The target is a colicin immunity domain-containing protein from Actinomycetes, possibly a single domain of a longer chain. The binding site spans several helices and their neighbouring loops, and the binder is an antibody Fv. Every structure here is computed, and every gain, loss or tie in affinity is an estimate rather than a measurement.

Target sequence: MAGQLDSYVIVARALVESRMSAQEFETVFLSIFRGEGDMFSDAETRALHSLFLDVDSYCSNPDLRDTGDLDDDGLIESARKFLDAVHS

Starting binder: VH: QVQLVQSGAEVKKPGSSVKVSCKASGYTRRRYSVNWVRQAPGQGLEWMGWITFKLGYTYYNPKFKGRVTITADKSTSTAYMELSSLRSEDTAVYYCARSESGTYLDYWGQGTTVTVSS VL: DIVMTQSPDSLAVSLGERATINCRSSQSLIDIDGENRLEWYQQKPGQPPKLLIYKASNRYSGVPDRFSGSGSGTDFTLTISSLQAEDVAVYYCFHSYSFQKTFGGGTKVEIK

Predicted complex (target, then binder):
């Protein structure tokens, strides 16, 4: 695997493969996220931006979830889309 | 239903700073972003940066590198934009705009006129 | 950095006639979900901007049917099918594709 996205790919794969919960993924993603638009290709920046918006909209607690927020399954699907986008 | 109310007009001298507030009222989502957009007299819209309220993440237009700071106070539903080292070219109307989607800007404040004159 | 170029800079159109505004981005605005992250905003004199169109072609709530957006990738069009007096405004395209957002230069629409 190449590129500066390796950490994000590792974490996203762990989520999709059920080695990590959605809550753990949110925590880890935010701990490594730098918002580094200039450090990635345009395609990688697009994929990371989309994943960031979905992490921002994720809410693990159904009692606090607003309309349009993602649940665990929504975040898992977002990570899968991210992996597909960066491998194409 | 959602209203964004900005602080009042400011007159500033070159080299000083200005801090504009943007308070949301009415029903608001817990998750949203606030963008700052300015418009110099007779000119187009210029995007300055944004902050996500849940995560506190900020991103700034490189044009304003080092001069703009965007902050938020979750307890009061208020975002702030501070522009330092003001120049006459910073004379503009400053808007806050909220996005519930993280993409398009669906709610706008009334604008705050900032005049920088010697 | 994505550059947004609008044309024309200004446009004079007779009441009831069609107004067409073009926007070109320096790179594709198609996101990983297949949607175009391109918006259109209207700004009437003395007012803040107002959202008209999101995802290139979706009318925002309360926007009249005479406004439509089209295009994909790098080339986008805002069409006002039958210009009304209240449509005199400056129209801006805007991309929401990446962390940095950018407006086009604007197109002023006037009554001929």
């Amino acid at each position: 695997m190449a590129g500066q996205l390796d950490s994000y790919v590792i974490v996203a794969r762990a989520l999709v493969e059920s080695r990590m919960s959605a809550q753990e993924f949110e925590t880890v993603f935010l701990s490594i996220f730098r918002g580094e638009g200039d450090m990635f290709s345009d395609a990688e920046t697009r994929a990371l931006h989309s994943l960031f918006l979905d992490v921002d909209s994720y809410c693990s607690n159904p009692d606090l979830r607003d309309t349009g927020d993602l649940d665990d399954d929504g975040l898992i699907e977002s990570a899968r889309k991210f992996l597909d986008a960066v491998h194409s | 239903q959602v209203q964004l109310v900005q602080s009042g007009a400011e007159v500033k001298k070159p080299g000083s700073s200005v801090k504009v507030s943007c308070k949301a009222s009415g029903y608001t989502r817990r998750r949203y972003s606030v963008n700052w957009v300015r418009q110099a007299p007779g000119q187009g819209l210029e995007w300055m940066g944004w902050i996500t309220f849940k995560l506190g993440y900020t991103y700034y237009n490189p044009k304003f590198k080092g001069r703009v700071t965007i902050t938020a106070d979750k307890s009061t539903s208020t975002a702030y934009m501070e522009l330092s080292s003001l120049r006459s070219e910073d004379t503009a109307v400053y808007y806050c705009a909220r996005s519930e989607s993280g993409t398009y800007l669906d709610y706008w404040g009334q604008g705050t006129t900032v005049t920088v004159s010697s | 950095d994505i550059v947004m170029t609008q044309s024309p800079d200004s446009l004079a159109v007779s009441l009831g006639e069609r107004a067409t505004i073009n926007c070109r981005s320096s790179q594709s605005l198609i996101d990983i979900d297949g949607e175009n992250r391109l918006e259109w905003y209207q700004q009437k004199p003395g007012q803040p901007p107002k959202l008209l169109i999101y995802k290139a072609s979706n009318r925002y709530s309360g926007v009249p049917d005479r406004f439509s957006g089209s295009g994909s990738g790098t080339d986008f069009t805002l069409t006002i099918s039958s210009l009304q007096a209240e449509d005199v405004a400056v129209y801006y395209c805007f991309h929401s594709y990446s962390f940095q957002k950018t407006f086009g230069g604007g197109t002023k629409v006037e009554i001929k």

Numbering runs sequentially along each chain. Binder residues carry the label VH or VL, and unlabelled residues belong to the target. Each variant is built on, and compared with, the best design so far, called the parent sequence.

At the start, CDR-H1 of VH faces the loop containing D66 and D69. CDR-H2 lies against L30, F33, F52 and D56, while the VL loops follow the helix carrying R46 and H49.

We begin with VH R30Q. The arginine hydrogen-bonds to D66 through its own backbone. If this mutation is engineered into the binder, the target is predicted to find it an essentially unchanged partner. The glutamine keeps no steady contact, which suggests that the backbone bond contributes little. The parent sequence stays.

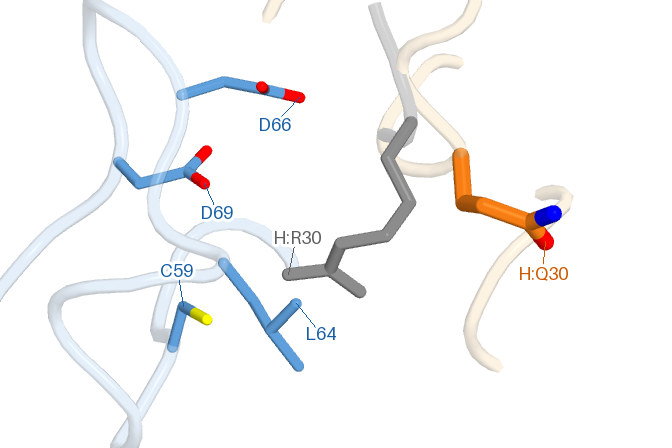
VH R30Q near L64, D66 and D69, with the old side chain gray, the new one orange and target residues blue. The close-ups each come from a single predicted structure, whose polar contacts are dashed; the discussion ignores those that don't recur across predictions.

Next, VH R31T is paired with VL I32A. The arginine packs on S57 and forms a salt bridge with D69, while the isoleucine rests against R46, A47, S50, K81 and A85. In the model, the pair seems to leave affinity intact. The threonine lies on D56, and the alanine only grazes K81. New salt bridges, from VH R29 to D69 and VL D33 to K81, may offset the losses. Neither mutation is kept.

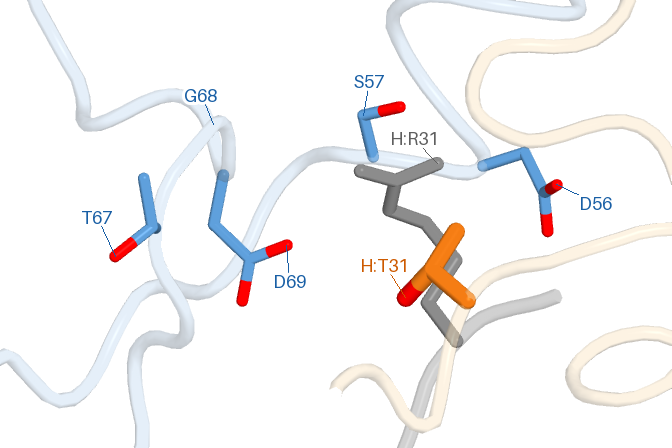
VH R31T with D56, S57 and D69.

VH T103R changes a CDR-H3 threonine that scarcely reaches L53. On the prediction, I'd call it a winner for binding the target. The arginine packs on L53 and hydrogen-bonds to S50. Its long aliphatic stem and polar tip probably suit this mixed surface, which threonine is too short to use. It enters the parent sequence.

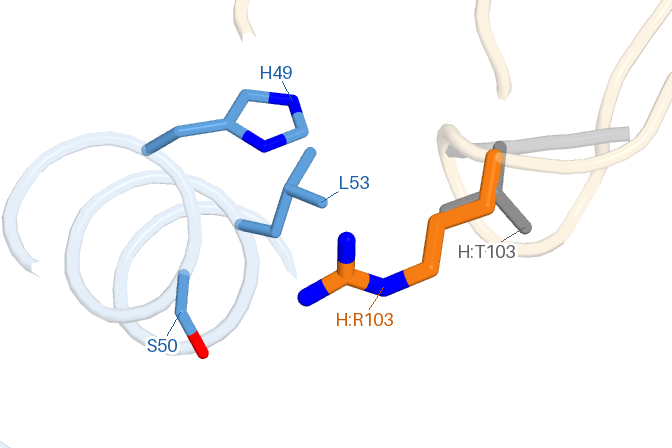
VH T103R with H49, S50 and L53.

Now take VH R30L with VL F99L. In this parent, the arginine engages L64 and forms a salt bridge with D66, and the phenylalanine contacts F33, T45, L48, H49 and F52. Introducing both leaves predicted affinity about the same. VH L30 has no steady partner, but VL L99 packs on H49, F52 and L53. Leucine plausibly preserves enough hydrophobic contact there. The parent sequence is retained.

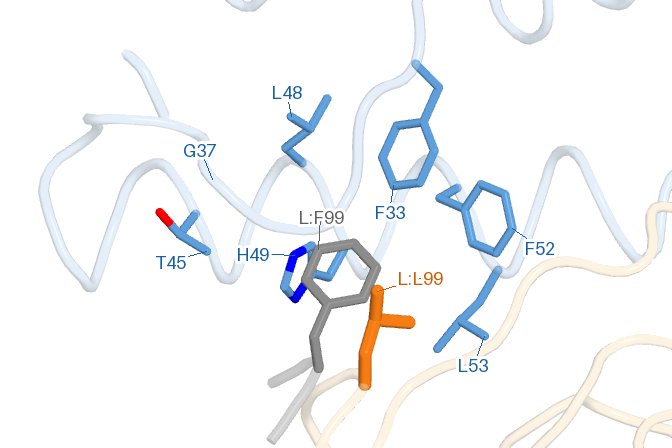
VL F99L with F33, H49, F52 and L53.

Another variant combines VL F99L with VL D33F. The phenylalanine being replaced sits in the patch around F33, H49 and F52, and the aspartate just brushes K81. Here's what the pair does to this binder: it lowers computed affinity sharply. VL F33 packs on D54, L70, E77 and S78, and VL L99 on H49, F52 and L53, but the pose shifts and CDR-H1 loses bonds to L64 and T67. Since VL F99L was tolerated before, suspicion falls on the bulky new ring, though it is not tested alone. Both are dropped.

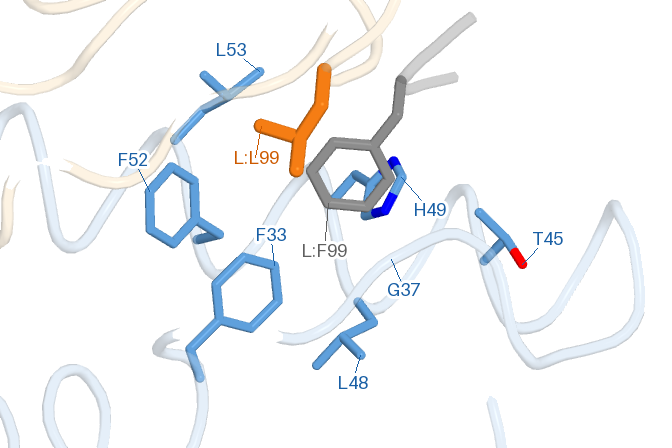
VL F99L with F33, L48, H49, F52 and L53.

Consider VH T52H with VH Y57W. The threonine touches F52, and the tyrosine lies across F33, G35 and F52. Introducing them is expected to lower binding to the target. The histidine hydrogen-bonds to D56 and the tryptophan adds R34 to the tyrosine's contacts, yet the binder shifts and VH R29 lets go of D66 and T67. Enlarging both side chains may buy local contacts at the expense of overall fit. The parent sequence stands.

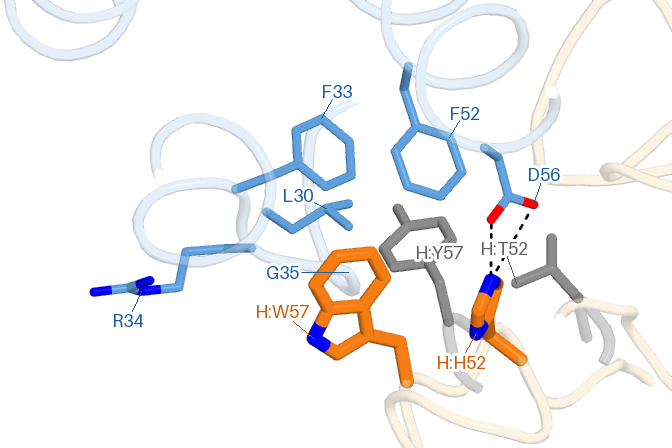
VH T52H and VH Y57W with F33, R34, G35, F52 and D56.

VH Y59R comes with VL F99T. The tyrosine barely meets D38, whereas the phenylalanine covers the patch from F33 to F52. With both engineered in, the target should, by the model, find the binder a looser partner. The arginine reaches E36 and bonds to the G35 backbone, but the threonine touches only H49. A small polar side chain probably leaves the hydrophobic patch poorly covered. We keep neither.

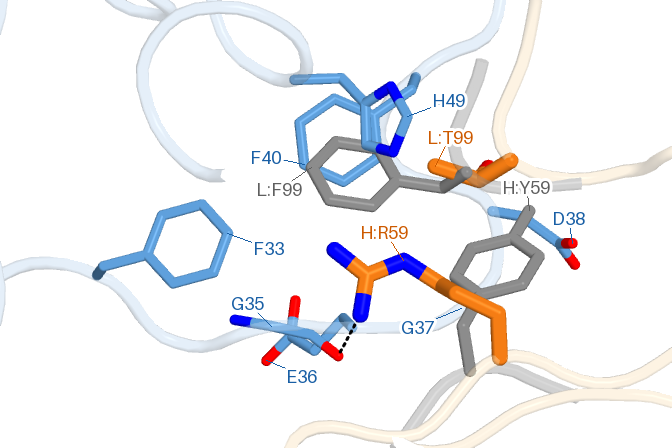
VH Y59R and VL F99T with F33, G35, E36, D38 and H49.

We turn to VL Q27K with VL F99D. The glutamine hydrogen-bonds to D42, and the phenylalanine again starts among F33, L48, H49 and F52. This pair seems to diminish predicted affinity greatly. The lysine forms a salt bridge with D42, but the aspartate hardly touches even H49, and CDR-H1 loses several bonds. The likely problem is a charged group, costly to strip of water, placed where a nonpolar ring lay. The variant is set aside.

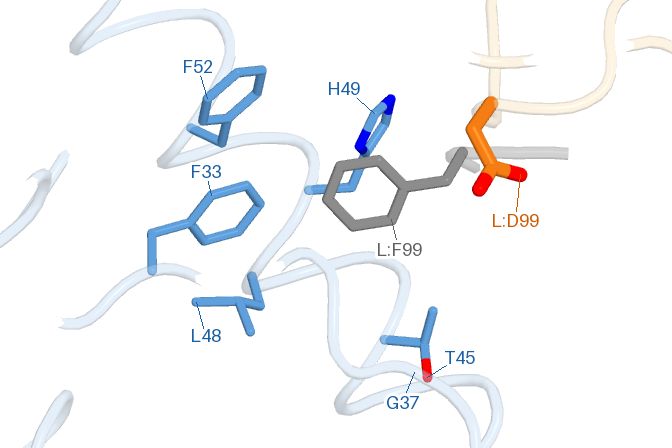
VL F99D with F33, L48, H49 and F52.

VL I30V shortens a residue whose backbone hydrogen-bonds to R46. I'd call it neutral for predicted binding. Valine makes the same bond, as one might expect of a main-chain contact. The parent sequence is unchanged.

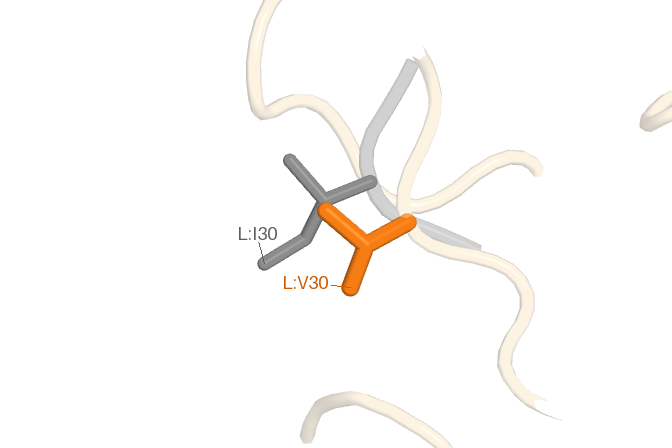
VL I30V, with no target residue close enough to be drawn.

Next come VH L55I and VH Y59H. The leucine packs on L30, F52 and D56, and the tyrosine only skims D38. Introducing them increases the binder's computed affinity. The isoleucine keeps the same partners, and the histidine has no steady contact. Elsewhere, VH R30 gains packing on D66 and VH T52 on D56, while VH R103 loses its bond to S50. These small changes do not clearly explain the gain. Both mutations join the parent sequence.

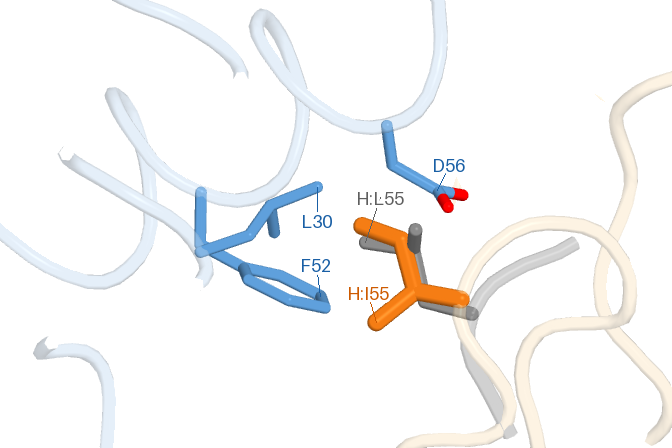
VH L55I with L30, F52 and D56.

VH Y57V is tried with VH R103S. The tyrosine spans F33, G35 and F52, and the arginine rests on L53. Here's what they do in the model: they lower affinity by a wide margin. The valine retains F33 and F52 but misses G35, the serine has no steady contact, and VH R30 loses its links to L64 and its salt bridge to D66. Shrinking both side chains probably leaves the interface underfilled. Neither is carried forward.

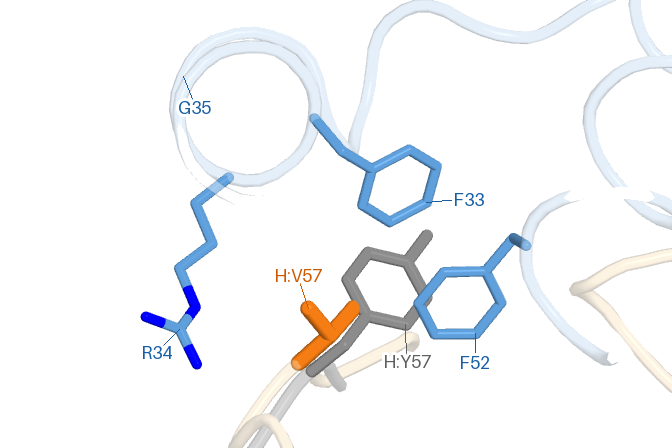
VH Y57V with F33, G35 and F52.

Now consider VH I55W with VL F99Y. The isoleucine contacts L30, F52 and D56, and the phenylalanine F33, T45, H49 and F52. Introducing the pair is predicted to weaken binding. The tryptophan packs on F29, L30, F52 and V55. The tyrosine gains G35 and a bond to the H49 backbone but loses F52, and VH R30 again gives up its salt bridge. Added bulk around F52 may disturb the seating of the other loops. The parent sequence stays.

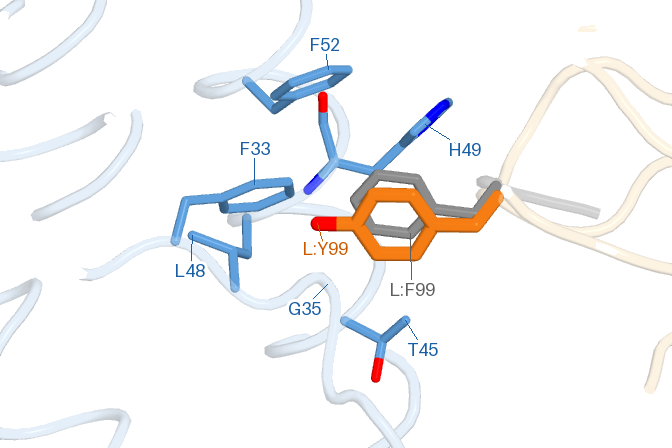
VL F99Y with F33, G35, T45, H49 and F52.

The following variant has VH T52S and VL Y97V. The threonine packs on F52 and D56, while the tyrosine packs on R46 and bonds to H49 through its backbone. If these are engineered in, the target is predicted to find the binder a tighter partner. The serine hydrogen-bonds to D56, and the valine preserves the tyrosine's contacts. VH W50 moves from L53 to F52, and the VL S28 backbone gains a bond to R46. Smaller side chains may let the loops settle better, though neither mutation can be credited alone. Both enter the parent sequence.

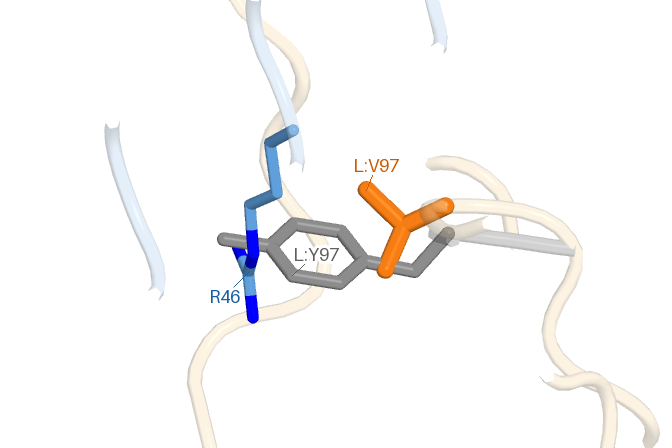
VL Y97V with R46.

VH Y57R is paired with VL L29W. The tyrosine covers F33, G35 and F52, and the leucine is at the fringe of R46. The computed effect seems to be diminished affinity. The arginine bonds to the backbones of L30 and F33 and still touches F52, while the tryptophan finds no steady partner. Those bonds may be a poor exchange for aromatic packing, or the tryptophan may disturb its own loop. Both are discarded.

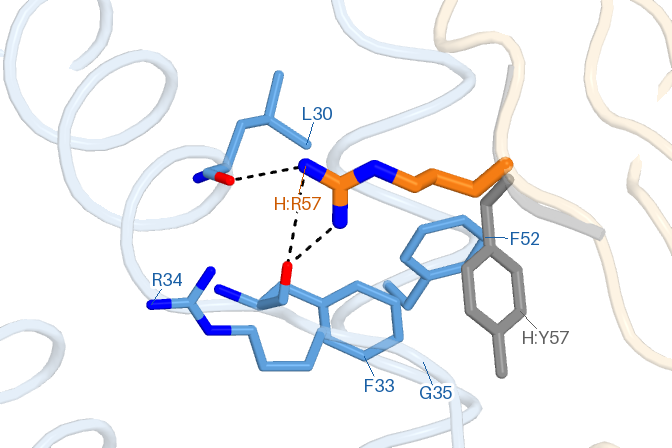
VH Y57R with L30, F33, G35 and F52.

VH I55L restores the original leucine, alongside VL S98F. The isoleucine touches L30, F52 and D56, and the serine's backbone bonds to H49. I'd call the pair neutral for modelled binding. Leucine keeps the same partners, suggesting that either isomer fits. The phenylalanine retains the backbone bond and adds packing on D42, T45 and R46, to no evident benefit. The parent sequence holds.

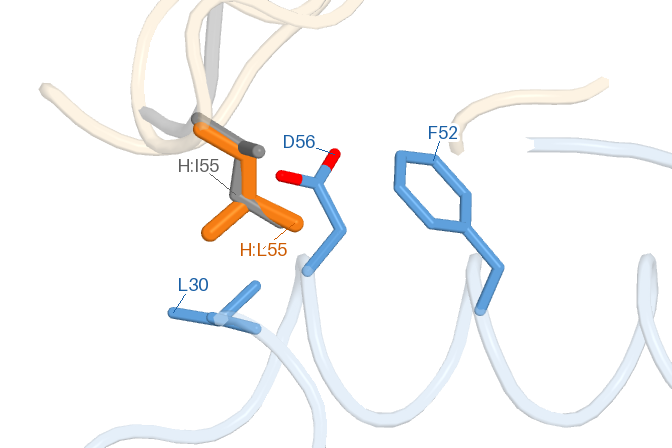
VH I55L with L30, F52 and D56.

Take VH Y27K with VL I30T. The tyrosine barely reaches D66, and the isoleucine's backbone bonds to R46. Introducing them leaves predicted affinity much as it was. The lysine makes no steady contact despite the acidic loop nearby, and the threonine keeps the backbone bond. Neither side chain appears to matter much to the interface, and neither mutation is adopted.

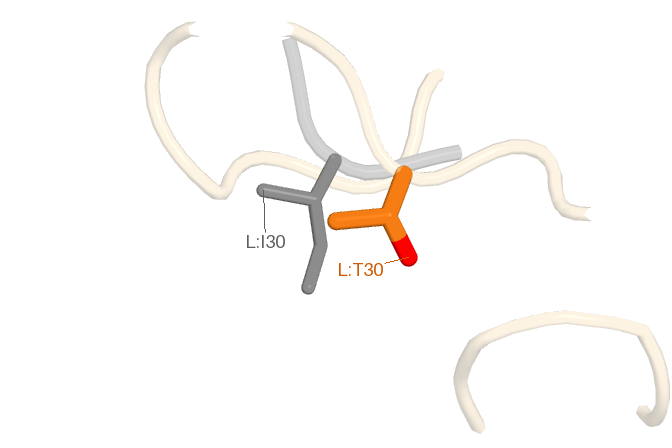
VL I30T, with no target residue near enough to be shown.

VH R103N is combined with VL S98N. The arginine packs on L53, and the serine meets H49 through its backbone. Here's what the pair does: it keeps computed affinity about level. VL N98 preserves that bond, while VH N103 has no steady contact. The arginine's earlier benefit may therefore depend on its surroundings, since its bond to S50 is already gone in this parent. We keep the parent sequence.

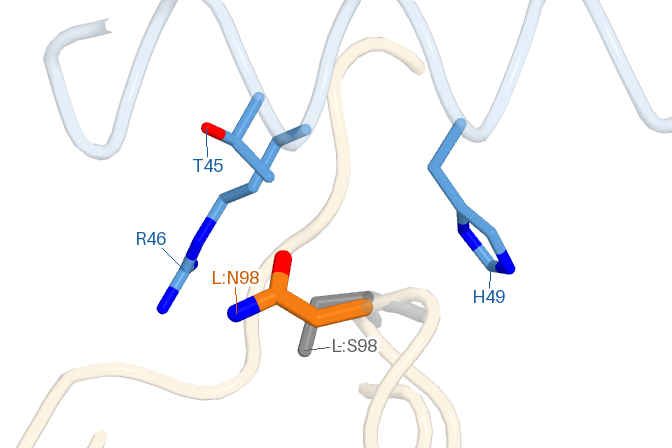
VL S98N with T45, R46 and H49.

Consider VH R31H with VH K54D. The arginine now forms salt bridges with D66 and D69 and contacts S57, C59 and L64. The lysine pairs with E26, packs on D56 and bonds to the backbones of V55 and Y58. Introducing both is expected to reduce binding. The histidine engages D56 and S57, the aspartate has no steady contact, and VH R29 loses its salt bridge to D69. Removing positive charge and adding negative charge probably suits this acidic surface badly. Neither mutation is kept.

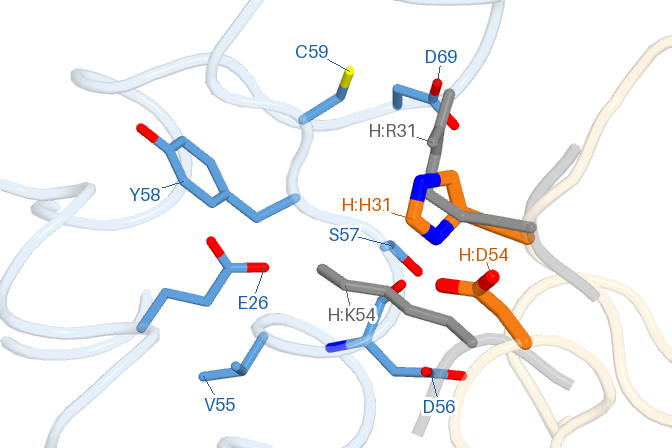
VH R31H and VH K54D with E26, D56, S57, Y58 and D69.

The best design overall carries VH T52S, VH L55I, VH Y59H, VH T103R and VL Y97V. It is predicted to bind far better than the start, and its modelled interface is confident.

Final binder: VH: QVQLVQSGAEVKKPGSSVKVSCKASGYTRRRYSVNWVRQAPGQGLEWMGWISFKIGYTHYNPKFKGRVTITADKSTSTAYMELSSLRSEDTAVYYCARSESGRYLDYWGQGTTVTVSS VL: DIVMTQSPDSLAVSLGERATINCRSSQSLIDIDGENRLEWYQQKPGQPPKLLIYKASNRYSGVPDRFSGSGSGTDFTLTISSLQAEDVAVYYCFHSVSFQKTFGGGTKVEIK

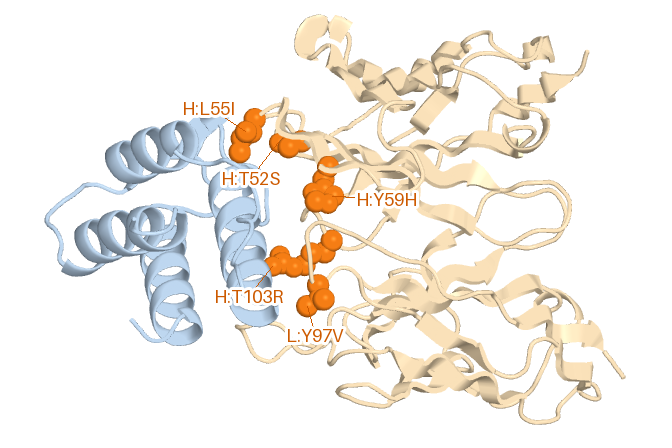
The whole final complex, with the target pale blue, the binder pale orange and the side chains that differ from the start as orange spheres.

What does this target want? The predictions favor well-fitted hydrophobic cover around L30, F33 and F52: tyrosine at VH 57, isoleucine or leucine at VH 55, and phenylalanine at VL 99, where leucine can be tolerated. Beside this core, they favor the combination of a small serine at VH 52, bonding to D56, and valine at VL 97. Arginine at VH 103 helps when introduced, though it later appears replaceable by asparagine.

On the acidic side, the predictions favor keeping VH K54 opposite E26 and the arginines at VH 29 to 31 opposite D66 and D69, although VH R30 and VH R31 could each be replaced in earlier parents. VL 30 and VL 98 bind through their backbones and accept varied side chains.

The changes to avoid come from paired mutations, so each is an inference: small polar or charged residues at VL 99, acid at VH 54, loss of the ring at VH 57, and extra bulk in CDR-H2 or at VL 33. New local contacts are a poor guide when the other loops lose their hold.